Biochemist: The target is stage III sporulation protein AB, from an uncultured Blautia species, and the binder is a 64-residue minibinder built mainly from two helices. The chemical problem is a mixed one. The site is a largely helical, greasy surface, which asks for well-fitted nonpolar side chains, but it is edged with lysines, a few polar groups and a tryptophan near the chain's end. A binder has to cover the grease and still satisfy the rim. Here are the sequences.

Target: MLKVTGLVLILTAAVGTGYSISRELSLREKNLRQYLMLIISLKGEIRYGNSSLAEAFQRTVPRLQGPFRELAEKLAKELGSVEGITLEQLLCGKHSAEIKNMHVTAEEQKFICSLGSRMGYLDRETEVRQLELYEEELKRHIEEIHTTIPSKKKIYRTLGIMGGFLMVILLW

Starting binder: DEEIKLLIKLLKAQIAMFEKMEKKIEKEAKKGNPEEAKKAKIKLKIIKMQKKYLKKVIAELEQD

In silico complex, binder last:
């Protein structure tokens, strides 16, 4: 009785871990697509508006969902109210843990953080051009992960299921 | 991609582990009493099903 309960718990944990990792991969792609929406919206606000950076972020908020909506709200508030704070400091420092919790890779986090170095030019046309290049890099990356994520999800689910059964057989 | 290749290697390692267990259980089934042989037969059936599924998954991934 106790042994059977323990084996069931082991199997459930292993399968659950595999599916949890698979879910995190789906969330990663979803969150990066929301970040792309943020960049597209931000570019539009800078191109056609006379908005400050804080106002531009505030105007992107209604177009976003999930964690990047919350991040955009925080950025808009902090850029508008905290003296001397830069977008780079917020993305690379203050909110870096929040970005990490969006299930992105370290390289993706560095890319998100780099937005601050792509901004701050004196003229609007240069800023828009930098955002267009940034957007294109992000789009290429998202398409690359879009093609690989189904395979990774399948592998992690299979590893969880098979690893769980392996442990059950070993201990039974 | 490097990550996918590593993950496929892990799946192949699981097959190798199942093969080792299969051989061990086959040896134990020959020595054992009727209850041990019955338990071993069930384990072997499960292992064979799992190996078949793993080989199918690996084949699909390598084809892509």

Structural biologist: One caution first: the structures and the binding outcomes here are all computed estimates, and nothing has been measured. In the starting model, the binder's first helix runs Leu7, Leu10, Leu11, Met17, Phe18 and Met21 along the target's Ile155, Leu159, Leu166 and Ile169. Its second helix covers target Trp172 and Met162. At the rim, binder Asp1 and Glu3 pair with target Lys152, and binder Glu60 pairs with target Lys154.

Biochemist: Start with helix 2 of the binder. Does predicted binding get better or worse with the Lys43Pro variant?

Structural biologist: Worse, most likely, so the starting design remains the baseline. Lys43 hydrogen-bonds to the backbone of target Trp172 and lies against that residue. With Pro43, the model finds no placement it trusts. Proline has no long charged side chain and tends to break helices, which probably explains the loss.

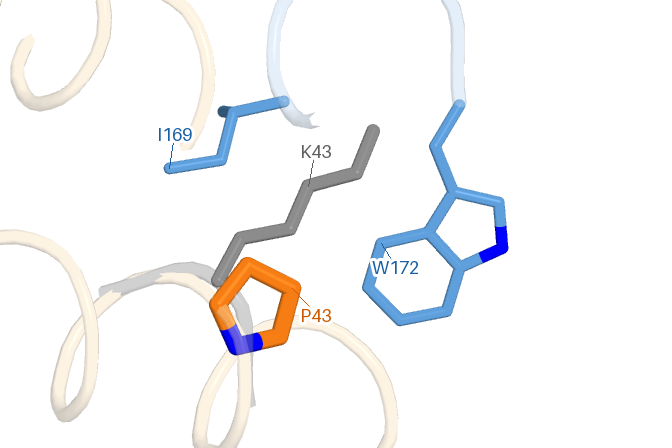
Close-up of Lys43Pro laid onto the earlier design's pose, with the old side chain gray, the new one orange, and target Ile169 and Trp172 blue. Dashes in these pictures mark polar contacts in a single prediction; some don't hold up in repeat predictions, and the text doesn't count them.

Biochemist: Now a pair on helix 1, Glu3Ser with Leu11Thr. Tag that variant better, worse or tie.

Structural biologist: Worse, by prediction, and the baseline stands. Glu3 has a salt bridge to target Lys152 and a hydrogen bond to target Tyr156, while Leu11 sits among target Ile155, Thr158 and Leu159. Neither replacement gets a reliable pose. Serine gives up a charge and threonine gives up nonpolar bulk, but the pair can't tell us which matters more.

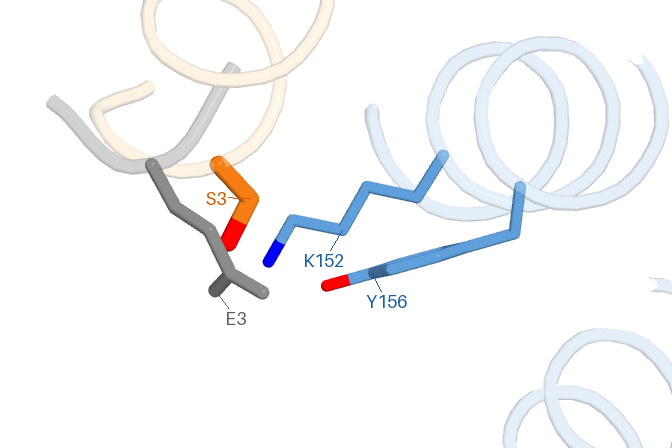
Close-up of Glu3Ser laid onto the earlier design's pose, with target Lys152 and Tyr156.

Biochemist: What would you expect if Met21Ala, near the end of helix 1, were applied to the binder?

Structural biologist: Expect much stronger binding, probably. This substitution is kept, and the Ala21 design becomes the baseline. Met21 touches target Leu166, Ile169 and Leu170; Ala21 keeps only Leu170. Meanwhile, binder Phe18 picks up target Met162, and binder Lys43 gains contact with Ile169, including a hydrogen bond to its backbone. My inference is that a smaller side chain here lets its neighbours settle better.

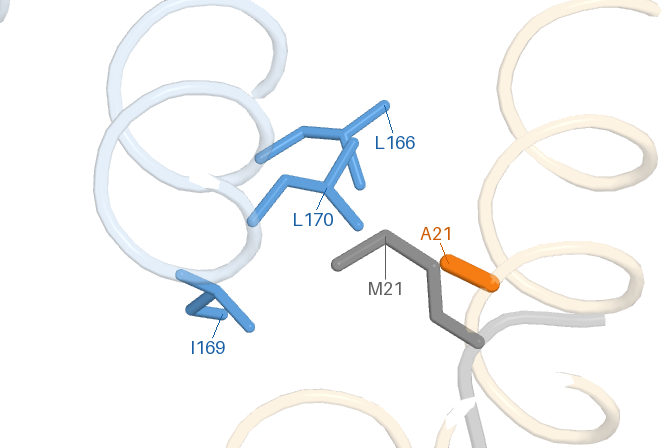
Close-up of Met21Ala, with target Leu166, Ile169 and Leu170.

Biochemist: Is Ile42Met, on helix 2, likely to hurt the interaction?

Structural biologist: No, the predicted interaction stays about the same, so the baseline keeps Ile42. Isoleucine lies against target Trp172, and methionine does too. Both are nonpolar and similar in size, which would account for the even result.

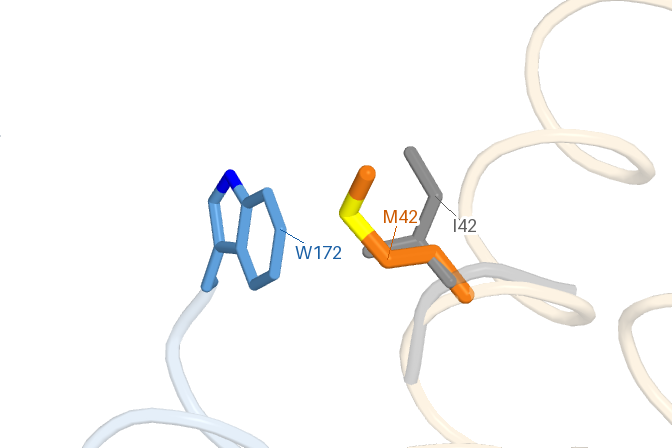
Close-up of Ile42Met, with target Trp172.

Biochemist: Should I prioritize Leu61Gln, near the end of helix 2, when choosing which binders to make?

Structural biologist: Yes, prioritize it; predicted binding rises. Gln61 joins Ala21 in the new baseline. Leu61 rests on target Ser151 and Ile155. Gln61 keeps both contacts and adds a hydrogen bond to Ser151. Nearby, binder Tyr53 gains target Thr158, while binder Val57 loses Lys154. A polar side chain probably suits the serine better than leucine does.

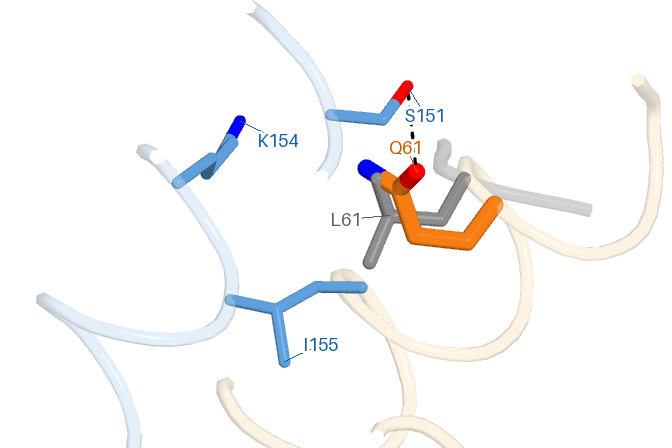
Close-up of Leu61Gln, with target Ser151, Lys154 and Ile155.

Biochemist: Real talk, is the combination of Leu11Met and Glu60Leu bad news for binding?

Structural biologist: Yes, predicted binding suffers badly, and neither substitution is kept. Met11 still reaches target Ile155 and Leu159 but loses Thr158. Leu60 can't form the salt bridge that Glu60 makes with target Lys154, and is left with only a faint contact there. Binder Gln61 also loses its packing against Ser151. Either change could carry the cost, and this variant can't separate them.

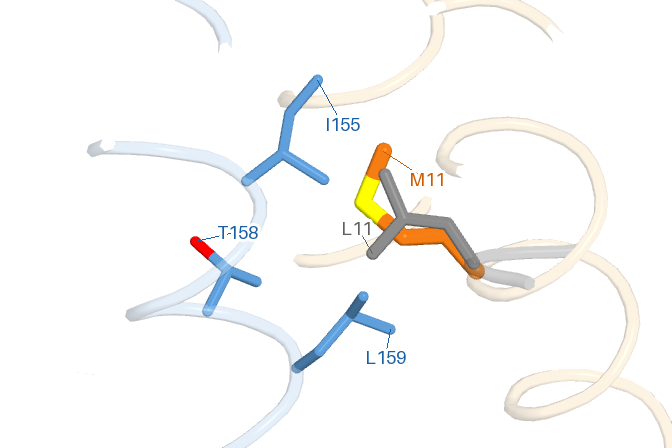
Close-up of Leu11Met, with target Ile155, Thr158 and Leu159.

Biochemist: Ile42Met again, this time on the baseline that carries Ala21 and Gln61. Better or worse?

Structural biologist: Most likely neither, so Ile42 stays. As before, either side chain lies against target Trp172. The repeat fits the earlier inference that two nonpolar groups of similar size do much the same job here.

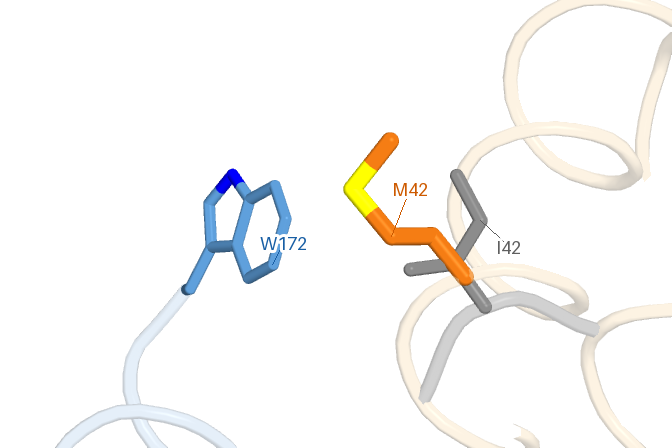
Close-up of Ile42Met in the updated design, with target Trp172.

Biochemist: Back to helix 1, with Leu7Ala and Gln14Leu together. Better, worse or tie?

Structural biologist: Worse, the model predicts, and the baseline is unchanged. Ala7 keeps target Ile155 and Tyr156 but loses Lys152. Leu14 gains Met162 and Gly163, yet it can't make the hydrogen bond that Gln14 has with the backbone of target Leu159. Elsewhere, binder Glu3 loses its hydrogen bond to Tyr156. Extra grease at position 14 evidently doesn't rescue the pair, though the blame can't be divided.

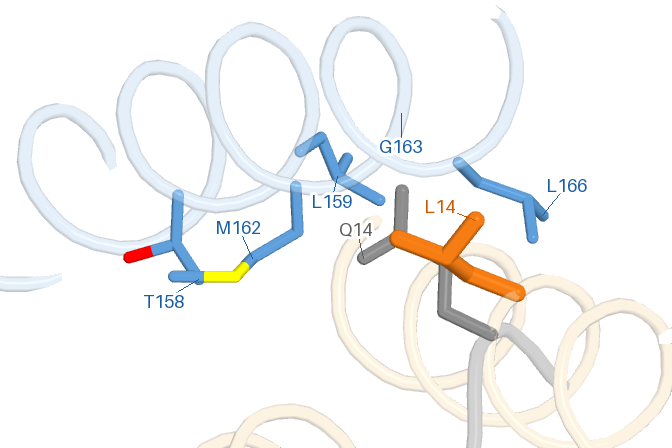
Close-up of Gln14Leu, with target Thr158, Leu159, Met162, Gly163 and Leu166.

Biochemist: What would you expect from Met17Ser on helix 1 plus Glu60Asn on helix 2?

Structural biologist: Expect roughly unchanged binding, so neither is carried forward. Ser17 hardly reaches target Leu166, which Met17 covers, and Asn60 has no lasting contact in place of the salt bridge to target Lys154. The contacts alone would suggest a loss, and they don't explain the tie. At the least, neither lost contact looks indispensable in this model.

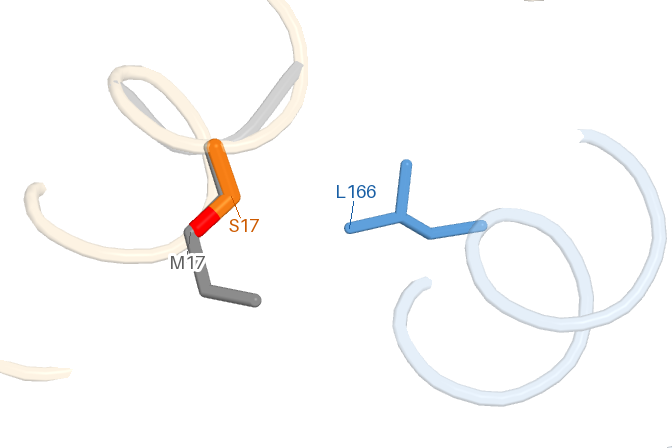
Close-up of Met17Ser, with target Leu166.

Biochemist: Could you tell me whether Gln14Arg, on its own, is likely to hurt the interaction?

Structural biologist: Yes, it likely hurts it, and Gln14 stays. The hydrogen bond to the backbone of target Leu159 disappears, and Arg14 makes only glancing contact with Leu159, Met162 and Leu166. Binder Lys39 also loses its hydrogen bond to the backbone of Trp172. A long, charged side chain is probably a poor match for such nonpolar surroundings.

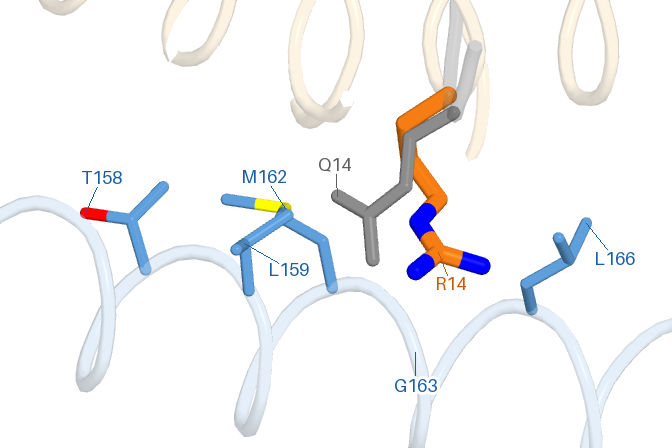
Close-up of Gln14Arg, with target Thr158, Leu159, Met162, Gly163 and Leu166.

Biochemist: Should Leu10Phe, also on helix 1, be a priority?

Structural biologist: No particular reason; predicted binding is unchanged, and Leu10 remains in the baseline. Leucine touches target Leu159, and so does phenylalanine. The aromatic ring swaps one nonpolar contact for another, with no sign of a new one.

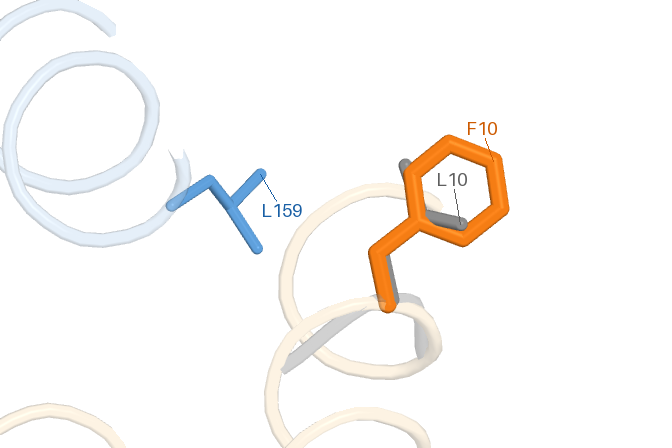
Close-up of Leu10Phe, with target Leu159.

Biochemist: And Leu11Ser, with nothing else changed? Is it bad news?

Structural biologist: Yes, predicted binding falls sharply, and the baseline keeps Leu11. Ser11 loses target Thr158 and only grazes Ile155 and Leu159. Binder Leu10 also lets go of Leu159, and binder Ile42 of Trp172. This time the substitution stands alone, so the loss belongs to position 11. Serine is probably too small and too polar to cover this nonpolar patch.

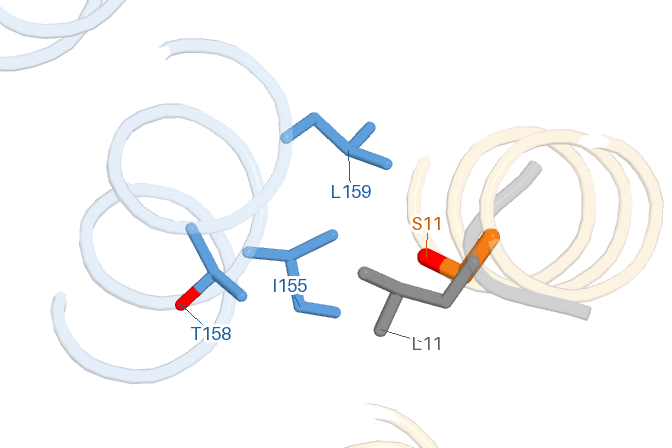
Close-up of Leu11Ser, with target Ile155, Thr158 and Leu159.

Biochemist: Near the start of helix 1, is the Glu3Asp variant predicted to be better or worse?

Structural biologist: Most likely neither, so Glu3 stays. Asp3 keeps the salt bridge to target Lys152 but gives up the hydrogen bond to Tyr156. Binder Gln14 gains a contact with Met162. The retained negative charge is the likely reason that binding holds up in the prediction.

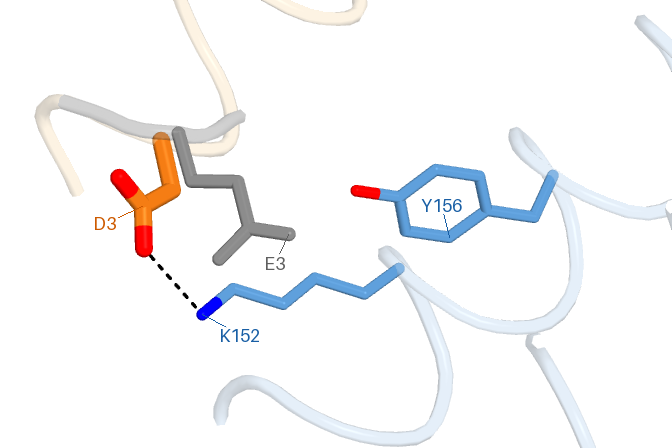
Close-up of Glu3Asp, with target Lys152 and Tyr156.

Biochemist: Two larger side chains on helix 1, then: Leu11Phe with Ala21Leu. Better, worse or tie?

Structural biologist: Worse, and by a wide margin in the prediction, so Leu11 and Ala21 both stay. Leu11 normally meets target Ile155, Thr158 and Leu159, and Ala21 meets Leu170. Neither new side chain is placed with confidence. Added bulk may not fit at one or both positions, but this variant can't say which.

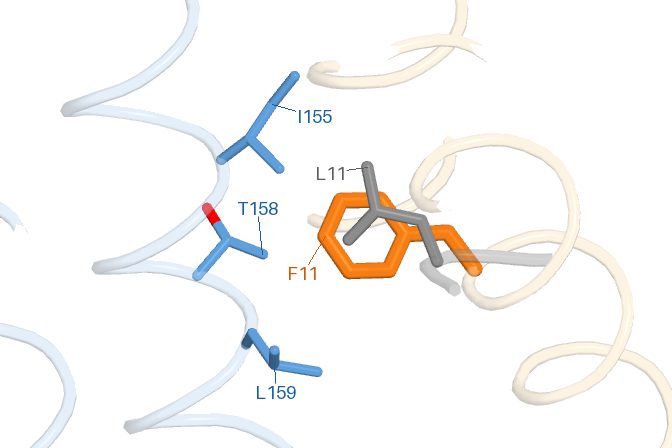
Close-up of Leu11Phe, with target Ile155, Thr158 and Leu159.

Biochemist: What would you expect from Leu10Glu, which puts a charge where Phe was tried?

Structural biologist: Expect roughly unchanged binding, and Leu10 is retained. Glu10 still touches target Leu159, and binder Gln14 gains Met162. Since leucine, phenylalanine and glutamate all come out level in the predictions, position 10 seems undemanding about both size and charge.

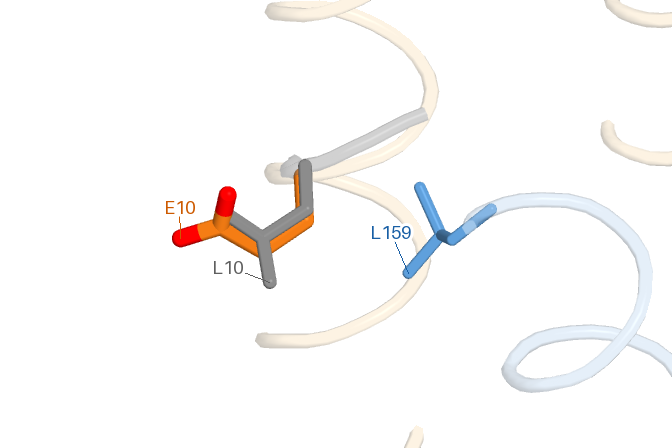
Close-up of Leu10Glu, with target Leu159.

Biochemist: On helix 2, is Lys39Thr likely to hurt the interaction?

Structural biologist: No, it's predicted to stay about the same, so Lys39 remains. Thr39 still touches target Trp172 but loses the hydrogen bond to its backbone, and binder Ile42 loses its own contact with Trp172. One possible offset is that Lys39 sits near target Lys3, a like charge that threonine removes.

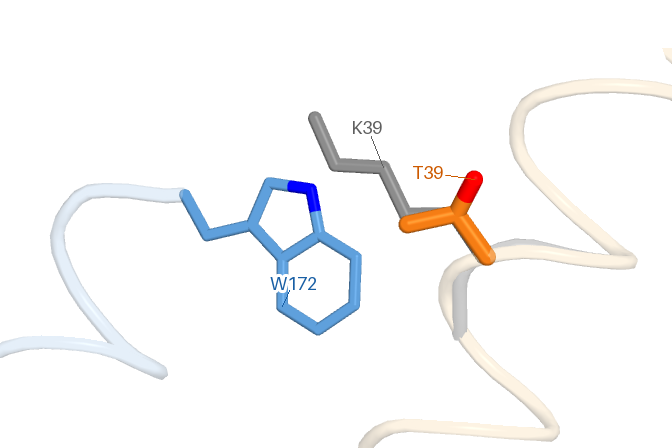
Close-up of Lys39Thr, with target Trp172.

Biochemist: Should I prioritize Leu7Trp with Ile8Leu, both on helix 1?

Structural biologist: No, deprioritize it; predicted binding falls a long way, and the baseline holds. Leu7 rests on target Lys152, Ile155 and Tyr156, while Ile8 has only slight contact with Ile155. The model can't settle either replacement. Tryptophan is much bulkier than leucine and may not fit, but the substitutions weren't tested apart.

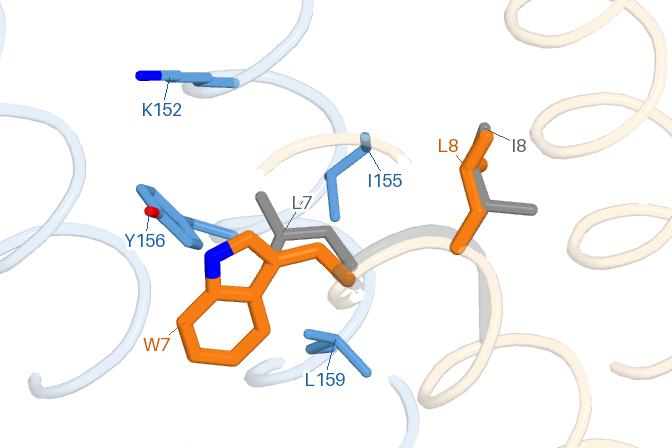
Close-up of Leu7Trp and Ile8Leu, with target Lys152, Ile155, Tyr156 and Leu159.

Biochemist: Gln50Asn on helix 2, with Asp64Gln at the binder's last residue. Good news or bad?

Structural biologist: Good news: predicted binding rises, and both substitutions enter the baseline alongside Ala21 and Gln61. Asn50 keeps target Met162 but drops Phe165, and binder Tyr53 loses Met162. Asp64 has no steady contact, whereas Gln64 hydrogen-bonds to target Ser151. That new bond may be what helps, but the pair leaves the credit shared.

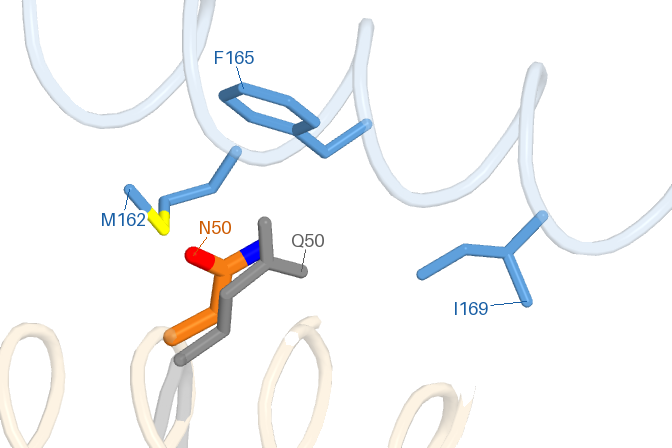
Close-up of Gln50Asn, with target Met162, Phe165 and Ile169.

Biochemist: And Phe18Glu on helix 1, applied to that new baseline?

Structural biologist: Most likely neither better nor worse, so Phe18 stays. Glu18 keeps target Leu166 but loses Met162, and binder Gln14 loses its contacts with Leu159, including the backbone hydrogen bond. Losses like those would normally point to a drop, so the contacts leave the predicted tie unexplained.

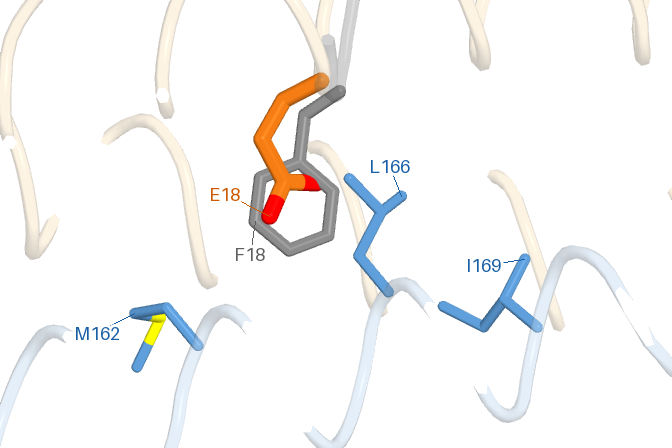
Close-up of Phe18Glu, with target Met162, Leu166 and Ile169.

Biochemist: Which design is the overall best, then?

Structural biologist: The one carrying Met21Ala, Leu61Gln, Gln50Asn and Asp64Gln. It is predicted to bind far better than the start, with a confidently modelled interface.

Final binder: DEEIKLLIKLLKAQIAMFEKAEKKIEKEAKKGNPEEAKKAKIKLKIIKMNKKYLKKVIAEQEQQ

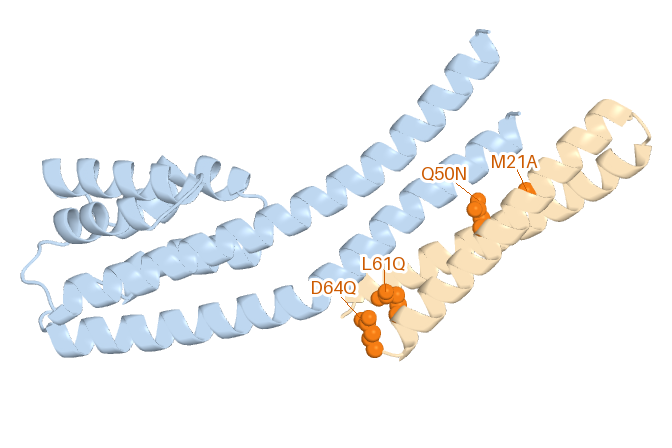
The whole final complex, target pale blue and binder pale orange, with side chains that differ from the start shown as orange spheres.

Biochemist: What does this target want from a binder?

Structural biologist: Above all, the predictions favor leucine at position 11, against target Ile155, Thr158 and Leu159. Serine alone is costly there, and threonine, methionine and phenylalanine all appear in losing pairs. Position 14 favors glutamine, which can bond to the Leu159 backbone. Arginine alone does worse, and leucine does worse alongside Leu7Ala. Still, the Phe18Glu variant loses that bond without a predicted penalty, so the bond itself may not be the whole story.

Biochemist: And the rim?

Structural biologist: The predictions favor an acid at position 3 for target Lys152; aspartate serves as well as glutamate, and serine appears only in a losing pair. Near target Ser151, glutamine at 61 helps, and glutamine at 64 may too. Keep Lys43 by Trp172, and avoid proline there. Position 21 favors small alanine over methionine. Leu7 is best left alone, though both of its variants also carried a second change. Positions 10, 18, 39 and 42 tolerate the substitutions tried, so they offer room to adjust other properties. In short, the predictions favor a well-fitted leucine at the centre, polar groups matched to the rim, and caution about added bulk at positions 11 and 21.